# Design review: a nanobody against an HPt domain

The nanobody covered a mostly helical surface of the HPt (histidine-containing phosphotransfer) domain-containing protein from Tindallia californiensis. That surface mixed aliphatic and aromatic side chains with small residues and several acidic groups.

Target sequence: MVMIDIERFMNEAEIDQETARELYGLFLDDLVQQKDSLEKQIRMKDVSEICRTVHSIKGIAGTYYACQLEKKAAFVERVILSRELFPADQCDALLEEIIKTIHDTKMIMER

Starting nanobody: QVQLVESGGGLVQAGGSLRLSCAASGFTLSNVDNHWYRQAPGKEREWVAAIYPVSGSTHYADSVKGRFTISRDNAKNTVYLQMNSLKPEDTAVYYCNVLGRDGFGPLFSYWGQGTQVTVSS

Co-folded model of the target and the binder:
Amino acid sequence: MVMIDIERFMNEAEIDQETARELYGLFLDDLVQQKDSLEKQIRMKDVSEICRTVHSIKGIAGTYYACQLEKKAAFVERVILSRELFPADQCDALLEEIIKTIHDTKMIMER
Amino acid sequence: QVQLVESGGGLVQAGGSLRLSCAASGFTLSNVDNHWYRQAPGKEREWVAAIYPVSGSTHYADSVKGRFTISRDNAKNTVYLQMNSLKPEDTAVYYCNVLGRDGFGPLFSYWGQGTQVTVSS
Repeated sequence: MVMIDIERFMNEAEIDQETARELYGLFLDDLVQQKDSLEKQIRMKDVSEICRTVHSIKGIAGTYYACQLEKKAAFVERVILSRELFPADQCDALLEEIIKTIHDTKMIMER
Repeated sequence: QVQLVESGGGLVQAGGSLRLSCAASGFTLSNVDNHWYRQAPGKEREWVAAIYPVSGSTHYADSVKGRFTISRDNAKNTVYLQMNSLKPEDTAVYYCNVLGRDGFGPLFSYWGQGTQVTVSS
């Protein structure tokens, strides 16, 4: 279950709900784009590009309080950096978490 | 000490162009979300544009797409907003904003002082 703490985001960013929804729309668009890039990179087994994309996902997930996605991306990044191997199972698990986060973000934007 | 300083505002004829700058000190802009907002007199502040850390992805409000371009110069630690085909409706105070989180701490948010843009018909 993916949980996004939009109330904490709004309070700490000092913005209203309408602006927060706009910013989460941007997060959603970026996440969809990065998912597509990651899928291609996984097919090509391009470990260096995977690491770059995973690092980017970790950062933006943290800023937008997508906490499960942030944790999963951080774990995949650490596996790549420590082993310099293609972590197929962990990449698949990350893609699943991205899909869940996209869904949860859409649900938040509809409330 | 964190500072964001906007500059480049002014008076311009409709159809003209301006480039706004937001120079940062006390932190590195490429590690945080960078946003431009604007606020017209008597109206609520509205989001205008964003550039994301790492990816460098850019995003725009529908009202400015195709006319405004956000960019970042990492060497100068400065974010720009190039505004072309300006309309009287673009008249506002423009604010630079950064959002970021380092590790598990709270989100930080800093705002510049604003720079006035006035577009005459």

At the outset, the binder's CDR2 placed Y52 against target L26, D30 and I60, while D33 in CDR1 hydrogen-bonded to target Y64. In CDR3, L99 and L107 lay against target F9 and A13, and R101 formed a salt bridge with target E70. Residues are numbered sequentially along each chain, without an antibody numbering scheme.

All structures and binding outcomes here were predicted by computer, and none was measured. Each mutant was made from, and compared with, the best design up to that point, called the reference. Substitutions always refer to the binder.

## 1. G100->Q + S109->N

This CDR3 pair was predicted to strengthen binding and became the reference. S109 had hydrogen-bonded to the backbone of target A13. The longer N109 kept that bond and added others to the target's E12 backbone and E14. Position 100 only grazed target T63 before and after, so the asparagine offered the more visible explanation, although neither substitution was tested alone.

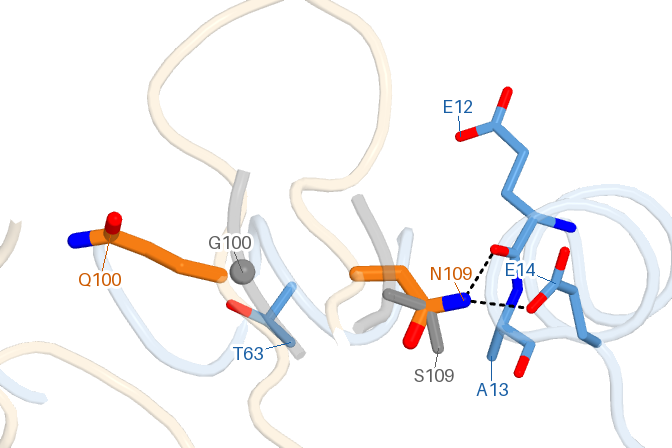
S109->N and G100->Q beside target E12, A13, E14 and T63, with old side chains in gray, new ones in orange and target residues in blue. These views use one predicted model apiece and draw its polar contacts as dashes; the text goes by what most predictions agree on, which may be fewer bonds.

## 2. D33->L + V54->S

Changing these CDR1 and CDR2 residues gave a mutant that ranked worse. L33 exchanged the aspartate's hydrogen bond to target Y64 for nonpolar contact with target I60, T63 and Y64, while S54 rested on target S56 as valine had. Binder R101 also lost a backbone hydrogen bond to target T63. The new packing may not have repaid the lost bonds.

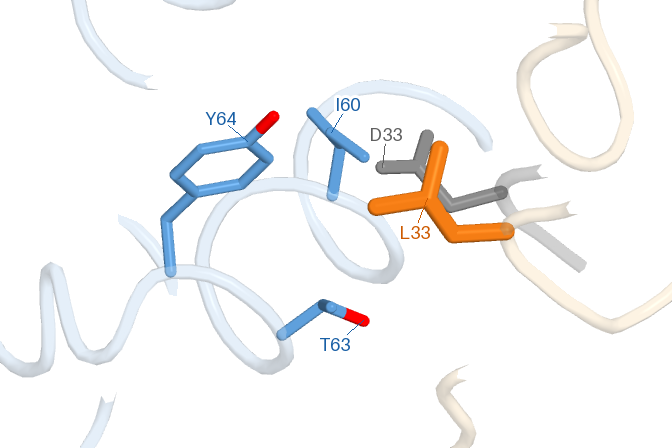
D33->L with target I60, T63 and Y64.

## 3. V54->S + G103->D

Predicted binding was weaker with this pair, and the reference stood. S54 now hydrogen-bonded to target S56. In CDR3, however, the backbone bond from G103 to target E70 disappeared, and the aspartate found no lasting partner. Binder F104 gained contact with target E70 and K71 while binder P53 left target I60, a mixed exchange with no obvious culprit.

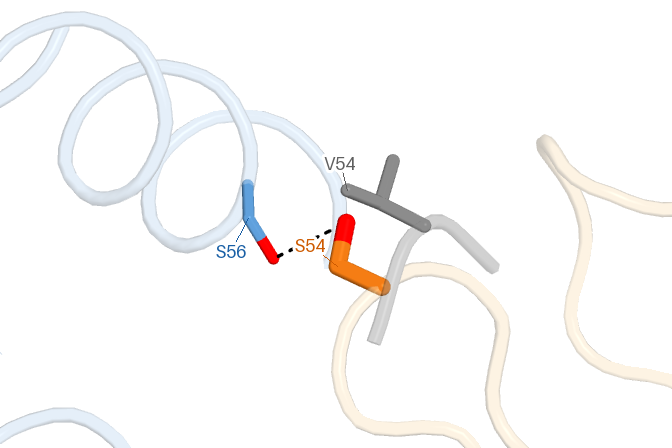
V54->S next to target S56.

## 4. L29->D + G103->D

The two aspartates were predicted to be advantageous and were carried forward. Position 29 in CDR1 made no consistent target contact in either form, and D103 only brushed target K58 after losing the glycine's bond to target E70.

The notable change was at binder Y52, which left target L26 and the F27 backbone and hydrogen-bonded to the backbone of target S56 and I60. An indirect adjustment of the loops may have helped, since the substituted residues' own contacts did not explain the gain.

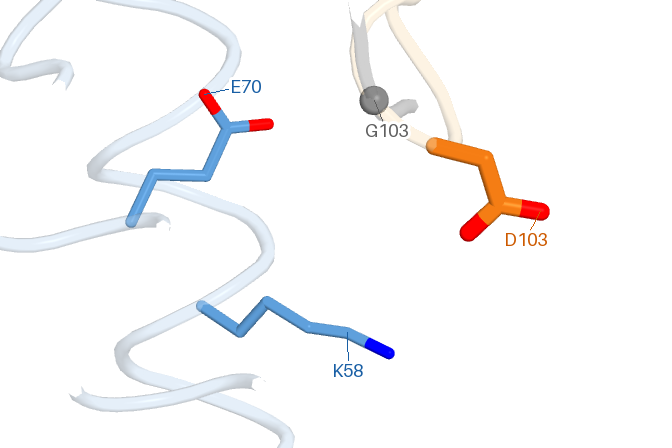
G103->D with target K58 and E70.

## 5. N31->H + Y52->Q

This mutant ranked far worse than the new reference. Q52 still reached target D30 and I60, and also L26, but lacked the tyrosine's bonds to the target backbone. In CDR1, N31 had sat against target G59, whereas H31 only skimmed it and S56. Both changes plausibly loosened the hold on the same helix.

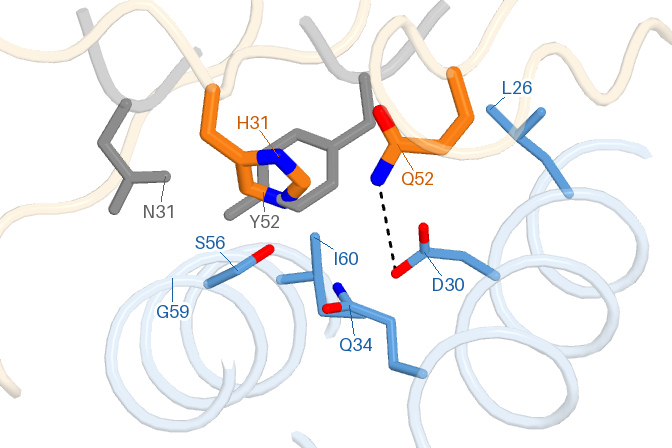
Y52->Q and N31->H among target L26, D30, S56, G59 and I60.

## 6. S57->L + P106->L

The two leucines were predicted to be severely damaging, and no reliable bound arrangement emerged. In the reference, S57 in CDR2 hydrogen-bonded to target D30, which a leucine side chain cannot do. P106 had only marginal contact with target E12 and Y65 but may have helped shape CDR3. Either loss could have contributed.

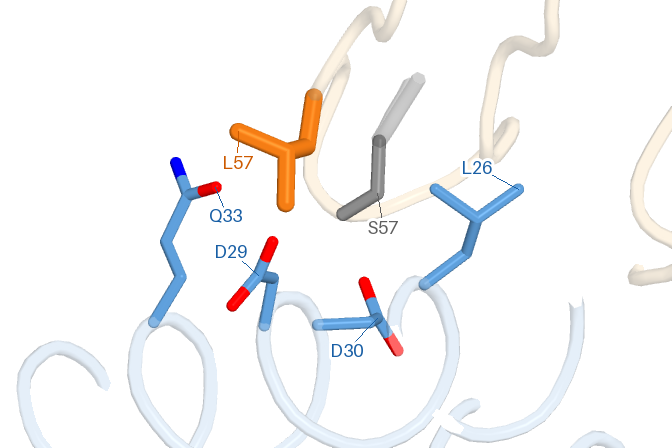
S57->L near target L26, D29, D30 and Q33.

## 7. D33->F + V54->R

These larger side chains were expected to hurt binding greatly. F33 lay against target L26, I60 and Y64 but gave up the hydrogen bond to Y64. R54 stayed on target S56 while bringing its positive charge near target R52, and binder S57 lost its bond to target D30. Charge repulsion and crowding were both plausible causes.

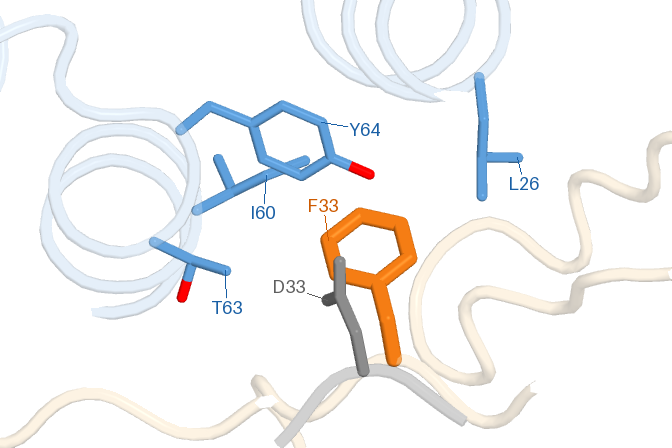
D33->F with target L26, I60, T63 and Y64.

## 8. S57->H + H59->Q

Predicted binding was much weaker after this double change in CDR2. H57 hydrogen-bonded to target Q33 and the backbone of D29 and D30, replacing the serine's bond to the D30 side chain. Q59 lost the histidine's bond to target D29 and its close fit against G25 and L26. The new bonds apparently could not make up for the original arrangement along this helix.

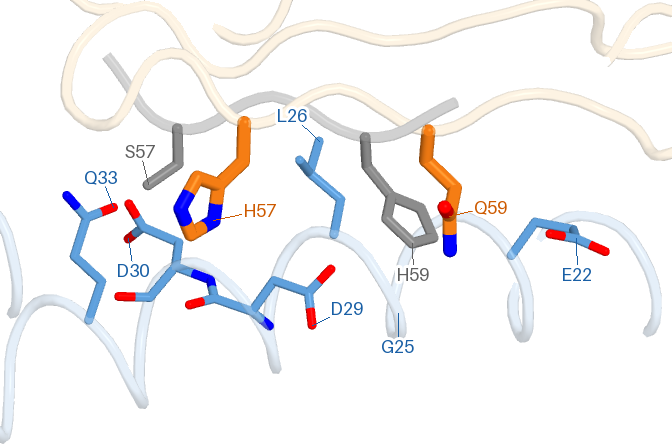
S57->H and H59->Q along target E22, G25, L26, D29, D30 and Q33.

## 9. D33->L + V54->S

Applied to the current reference, the pair from mutant 2 ranked better and was kept. L33 traded the hydrogen bond to target Y64 for packing against T63 and Y64, whose methyl group and ring suit a leucine. S54 replaced valine's packing with a hydrogen bond to target S56, and binder N31 gained bonds to the side chain and backbone of target H55.

This design differed from mutant 2 only by L29->D + G103->D. The value of the pair therefore depended on its background, perhaps through the altered seating of binder Y52.

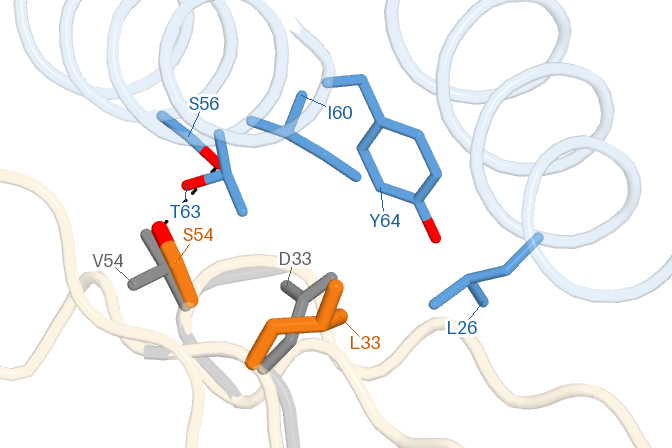
D33->L and V54->S with target L26, S56, I60, T63 and Y64.

## 10. Y52->S + F104->M

Removing these two aromatic rings was predicted to weaken binding sharply. S52 hydrogen-bonded to target D30 but no longer reached the backbone of S56 and I60. In CDR3, F104 had covered target E70, K71 and A74 and made a backbone bond to E70, whereas methionine kept only glancing contact. Two separate patches deteriorated together, so their shares of the loss remained unknown.

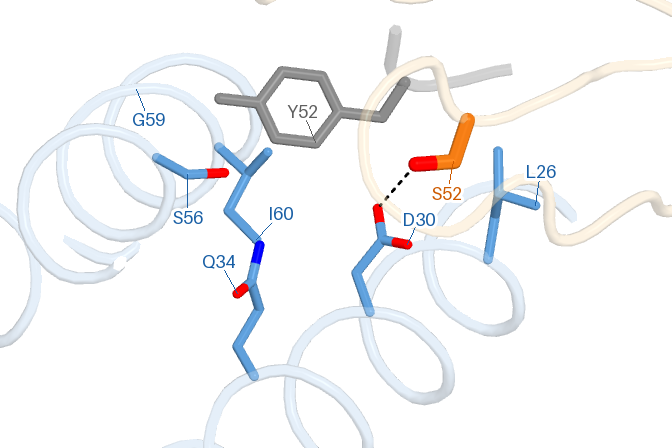
Y52->S among target L26, D30, S56 and I60.

## 11. D103->G + P106->V

This CDR3 mutant ranked worse. D103 had by now formed a salt bridge with target K58, which glycine removed, while neither proline nor valine at 106 held a stable target contact. Binder N31 also lost its bonds to target H55. The missing charge pair, a more flexible loop or both could have accounted for the decline.

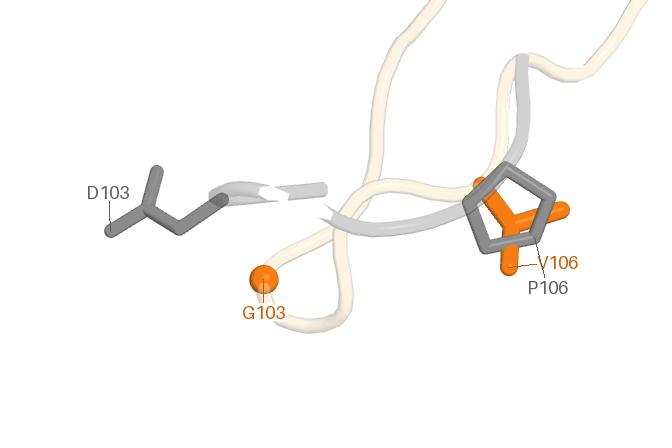
D103->G and P106->V, with the old binder laid onto the new pose and no target residue close enough to draw.

## 12. Y52->F + R101->N

Together these substitutions were predicted to be highly damaging. F52 nestled against target L26, F27, D30 and I60 but, lacking the hydroxyl, made no bonds to the target backbone. N101 still touched target G62, yet lost the arginine's bond to that residue's backbone, its contact with Y65 and its salt bridge with E70. Any relief from removing a positive charge near target R8 appeared to be outweighed.

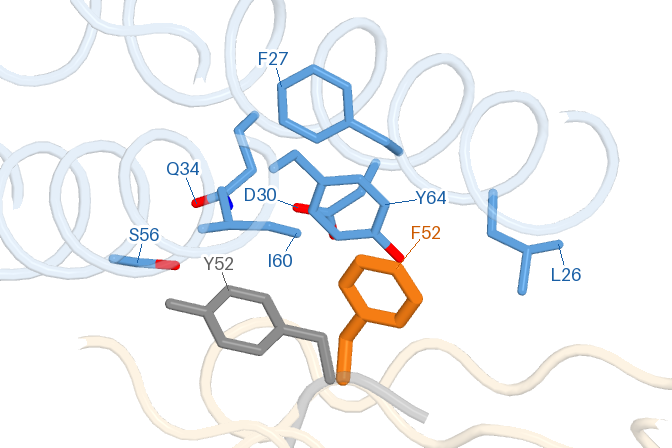
Y52->F with target L26, F27, D30, S56 and I60.

## 13. L33->T + R101->L

This combination ranked far worse and could not be placed on the target with confidence. Leucine at 101 could not have supplied the arginine's salt bridge with target E70 or its bond to the G62 backbone. Threonine at 33 offered less nonpolar surface to target T63 and Y64. Both explanations rested on the reference's contacts alone.

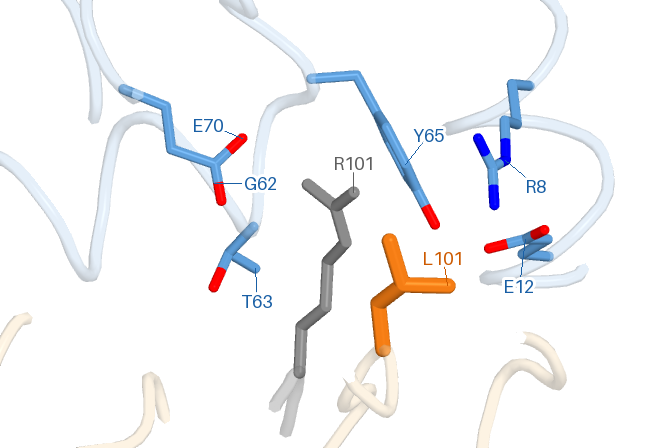
R101->L laid onto the earlier design's pose, near target R8, G62, Y65 and E70.

## 14. L33->W + F104->Y

Enlarging both residues made predicted binding far weaker. W33 spread across target L26, D30, I60 and Y64 but left T63, and binder N31 lost its bonds to target H55. Y104 only grazed target R8 and E70, abandoning the phenylalanine's seat on K71 and A74. The extra bulk may have displaced loops that already fitted.

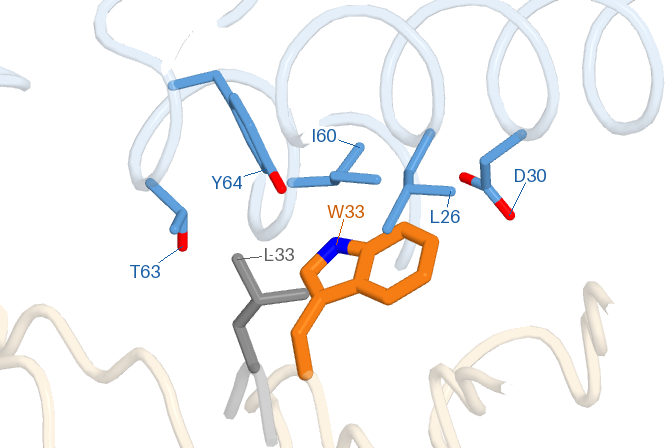
L33->W against target L26, D30, I60, T63 and Y64.

## 15. Q100->G + N109->S

Reverting the first pair was predicted to be tolerated, with about the same ranking, and the reference retained Q100 and N109. S109 lost the asparagine's bonds to target E12, A13 and E14, while position 100 remained marginal. Binder F104 also lost contact with target E70 and K71, and binder A50 gained contact with target L26. These contacts did not explain the neutral result, which suggested that the early pair was dispensable in this background.

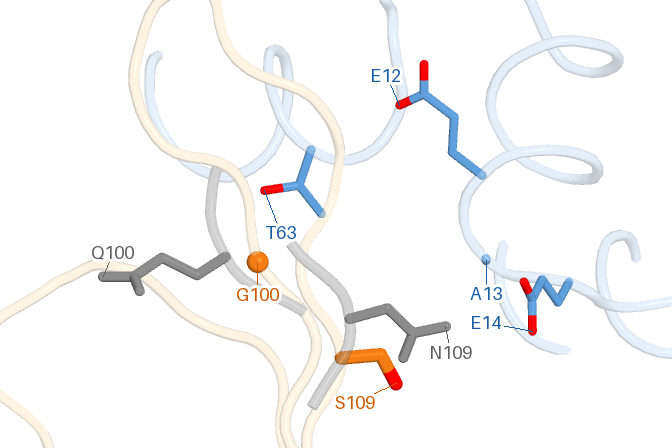
N109->S and Q100->G beside target E12, A13, E14 and T63.

## 16. Y52->F + T58->L

This CDR2 pair was expected to hurt binding badly. F52 again lay against target L26, D30 and I60 without the backbone bonds, and binder S54 lost its bond to target S56. T58 had been only at the fringe of target L26 and D29, and leucine made no lasting contact. Alongside mutant 12, this pointed to the tyrosine hydroxyl, although an effect of L58 could not be excluded.

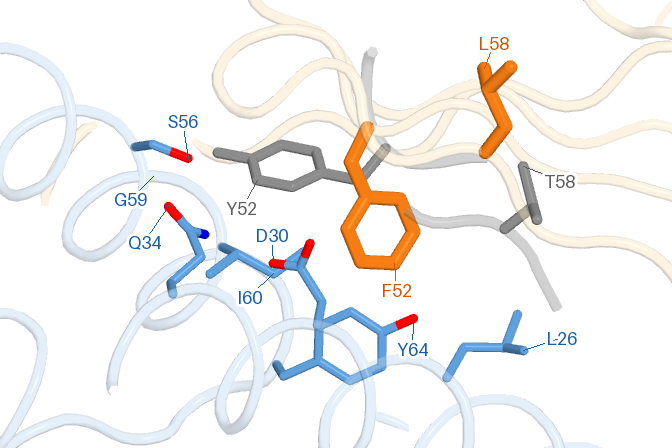
Y52->F and T58->L with target L26, D30, S56 and I60.

## 17. L33->M + A50->T

The mutant carrying these substitutions ranked far worse. M33 touched target T63 and Y64 as leucine had, while T50 in CDR2 pressed on target L26, which alanine had hardly reached. Binder Y52 gained contact with target L26 and a bond to Y64 but lost its hold on target S56. The cost may thus have come from disturbing the tyrosine.

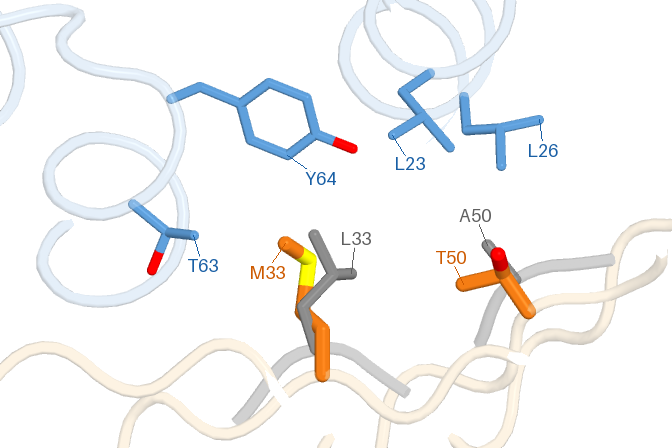
L33->M and A50->T near target L23, L26, T63 and Y64.

## 18. Y52->N + N109->I

These changes were predicted to weaken binding greatly, and the nanobody shifted on the target. N52 bonded to the side chains of target D30 and S56 in place of the tyrosine's backbone partners. I109 lost the asparagine's hydrogen bonds and only skimmed target A13, while binder L33 left target T63 and Y64. Since mutant 15 had tolerated losing N109, position 52 was the likelier cause, though isoleucine could have carried its own cost.

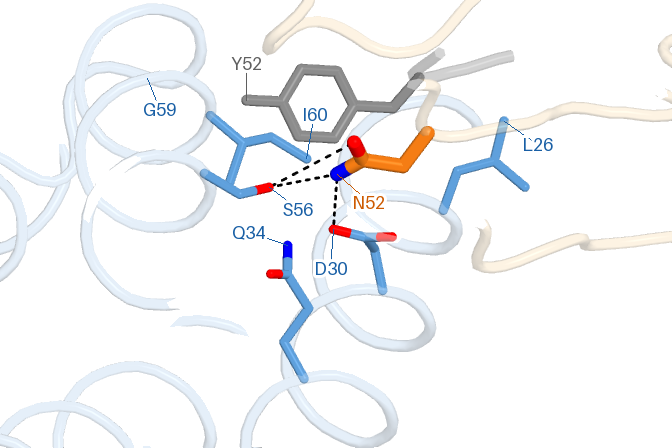
Y52->N among target L26, D30, S56 and I60.

## 19. L99->V + P106->F

Predicted binding was far weaker with this CDR3 pair, and the complex had no trustworthy geometry. L99 had rested on target F9 and A13, a nonpolar patch that the shorter valine might not reach. P106 had no persistent target contact, so any harm from replacing it may have come through loop shape or added bulk.

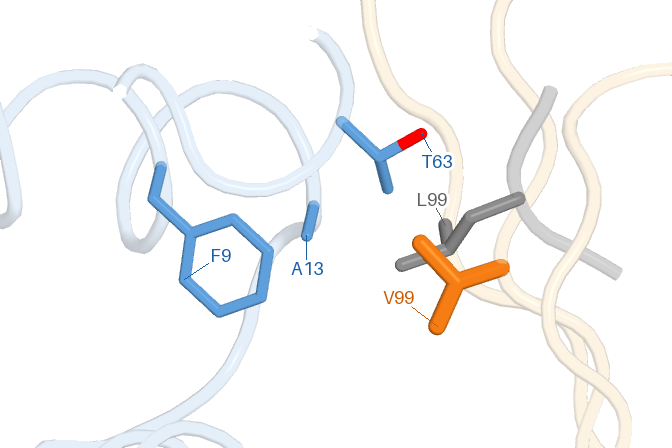
L99->V with target F9, A13 and T63.

## The resulting design

Mutant 9 was the best design overall. It ranked far better than the start and had a confidently predicted interface. It carried L29->D + D33->L + V54->S + G100->Q + G103->D + S109->N.

Final nanobody: QVQLVESGGGLVQAGGSLRLSCAASGFTDSNVLNHWYRQAPGKEREWVAAIYPSSGSTHYADSVKGRFTISRDNAKNTVYLQMNSLKPEDTAVYYCNVLQRDDFGPLFNYWGQGTQVTVSS

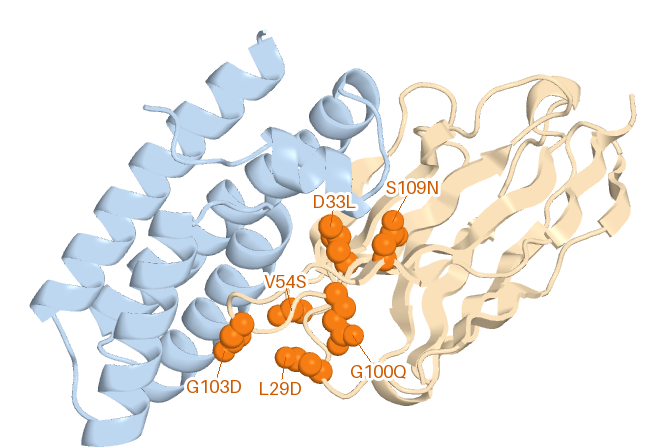
The whole final complex, with the target in pale blue, the binder in pale orange and side chains that differ from the start as orange spheres.

## What this target wants from a binder

Because substitutions came in pairs, the preferences at single positions were inferred. The predictions most consistently favored tyrosine at binder position 52, which combined packing against target D30, S56 and I60 with hydrogen bonds to the target backbone. Around it they favored small polar residues, with S54 facing target S56 and S57 facing target D30, together with N31 at target H55 and H59 at target D29. Leucine at 33 suited target T63 and Y64, but its pairing with S54 helped only once binder D29 and D103 were present.

In CDR3, the predictions favored L99 on target F9 and A13, R101 paired with target E70, D103 paired with target K58, and F104 across target E70, K71 and A74. Positions 100 and 109 appeared more forgiving.

The predictions argued against aromatic bulk at 33, larger residues at 50 or 57, and a positive charge at 54 near target R52. They also favored keeping binder P106 despite its scant contact, since every mutant that replaced it ranked lower. Above all, they favored preserving the polar interactions of binder Y52, S57 and R101 over adding nonpolar surface.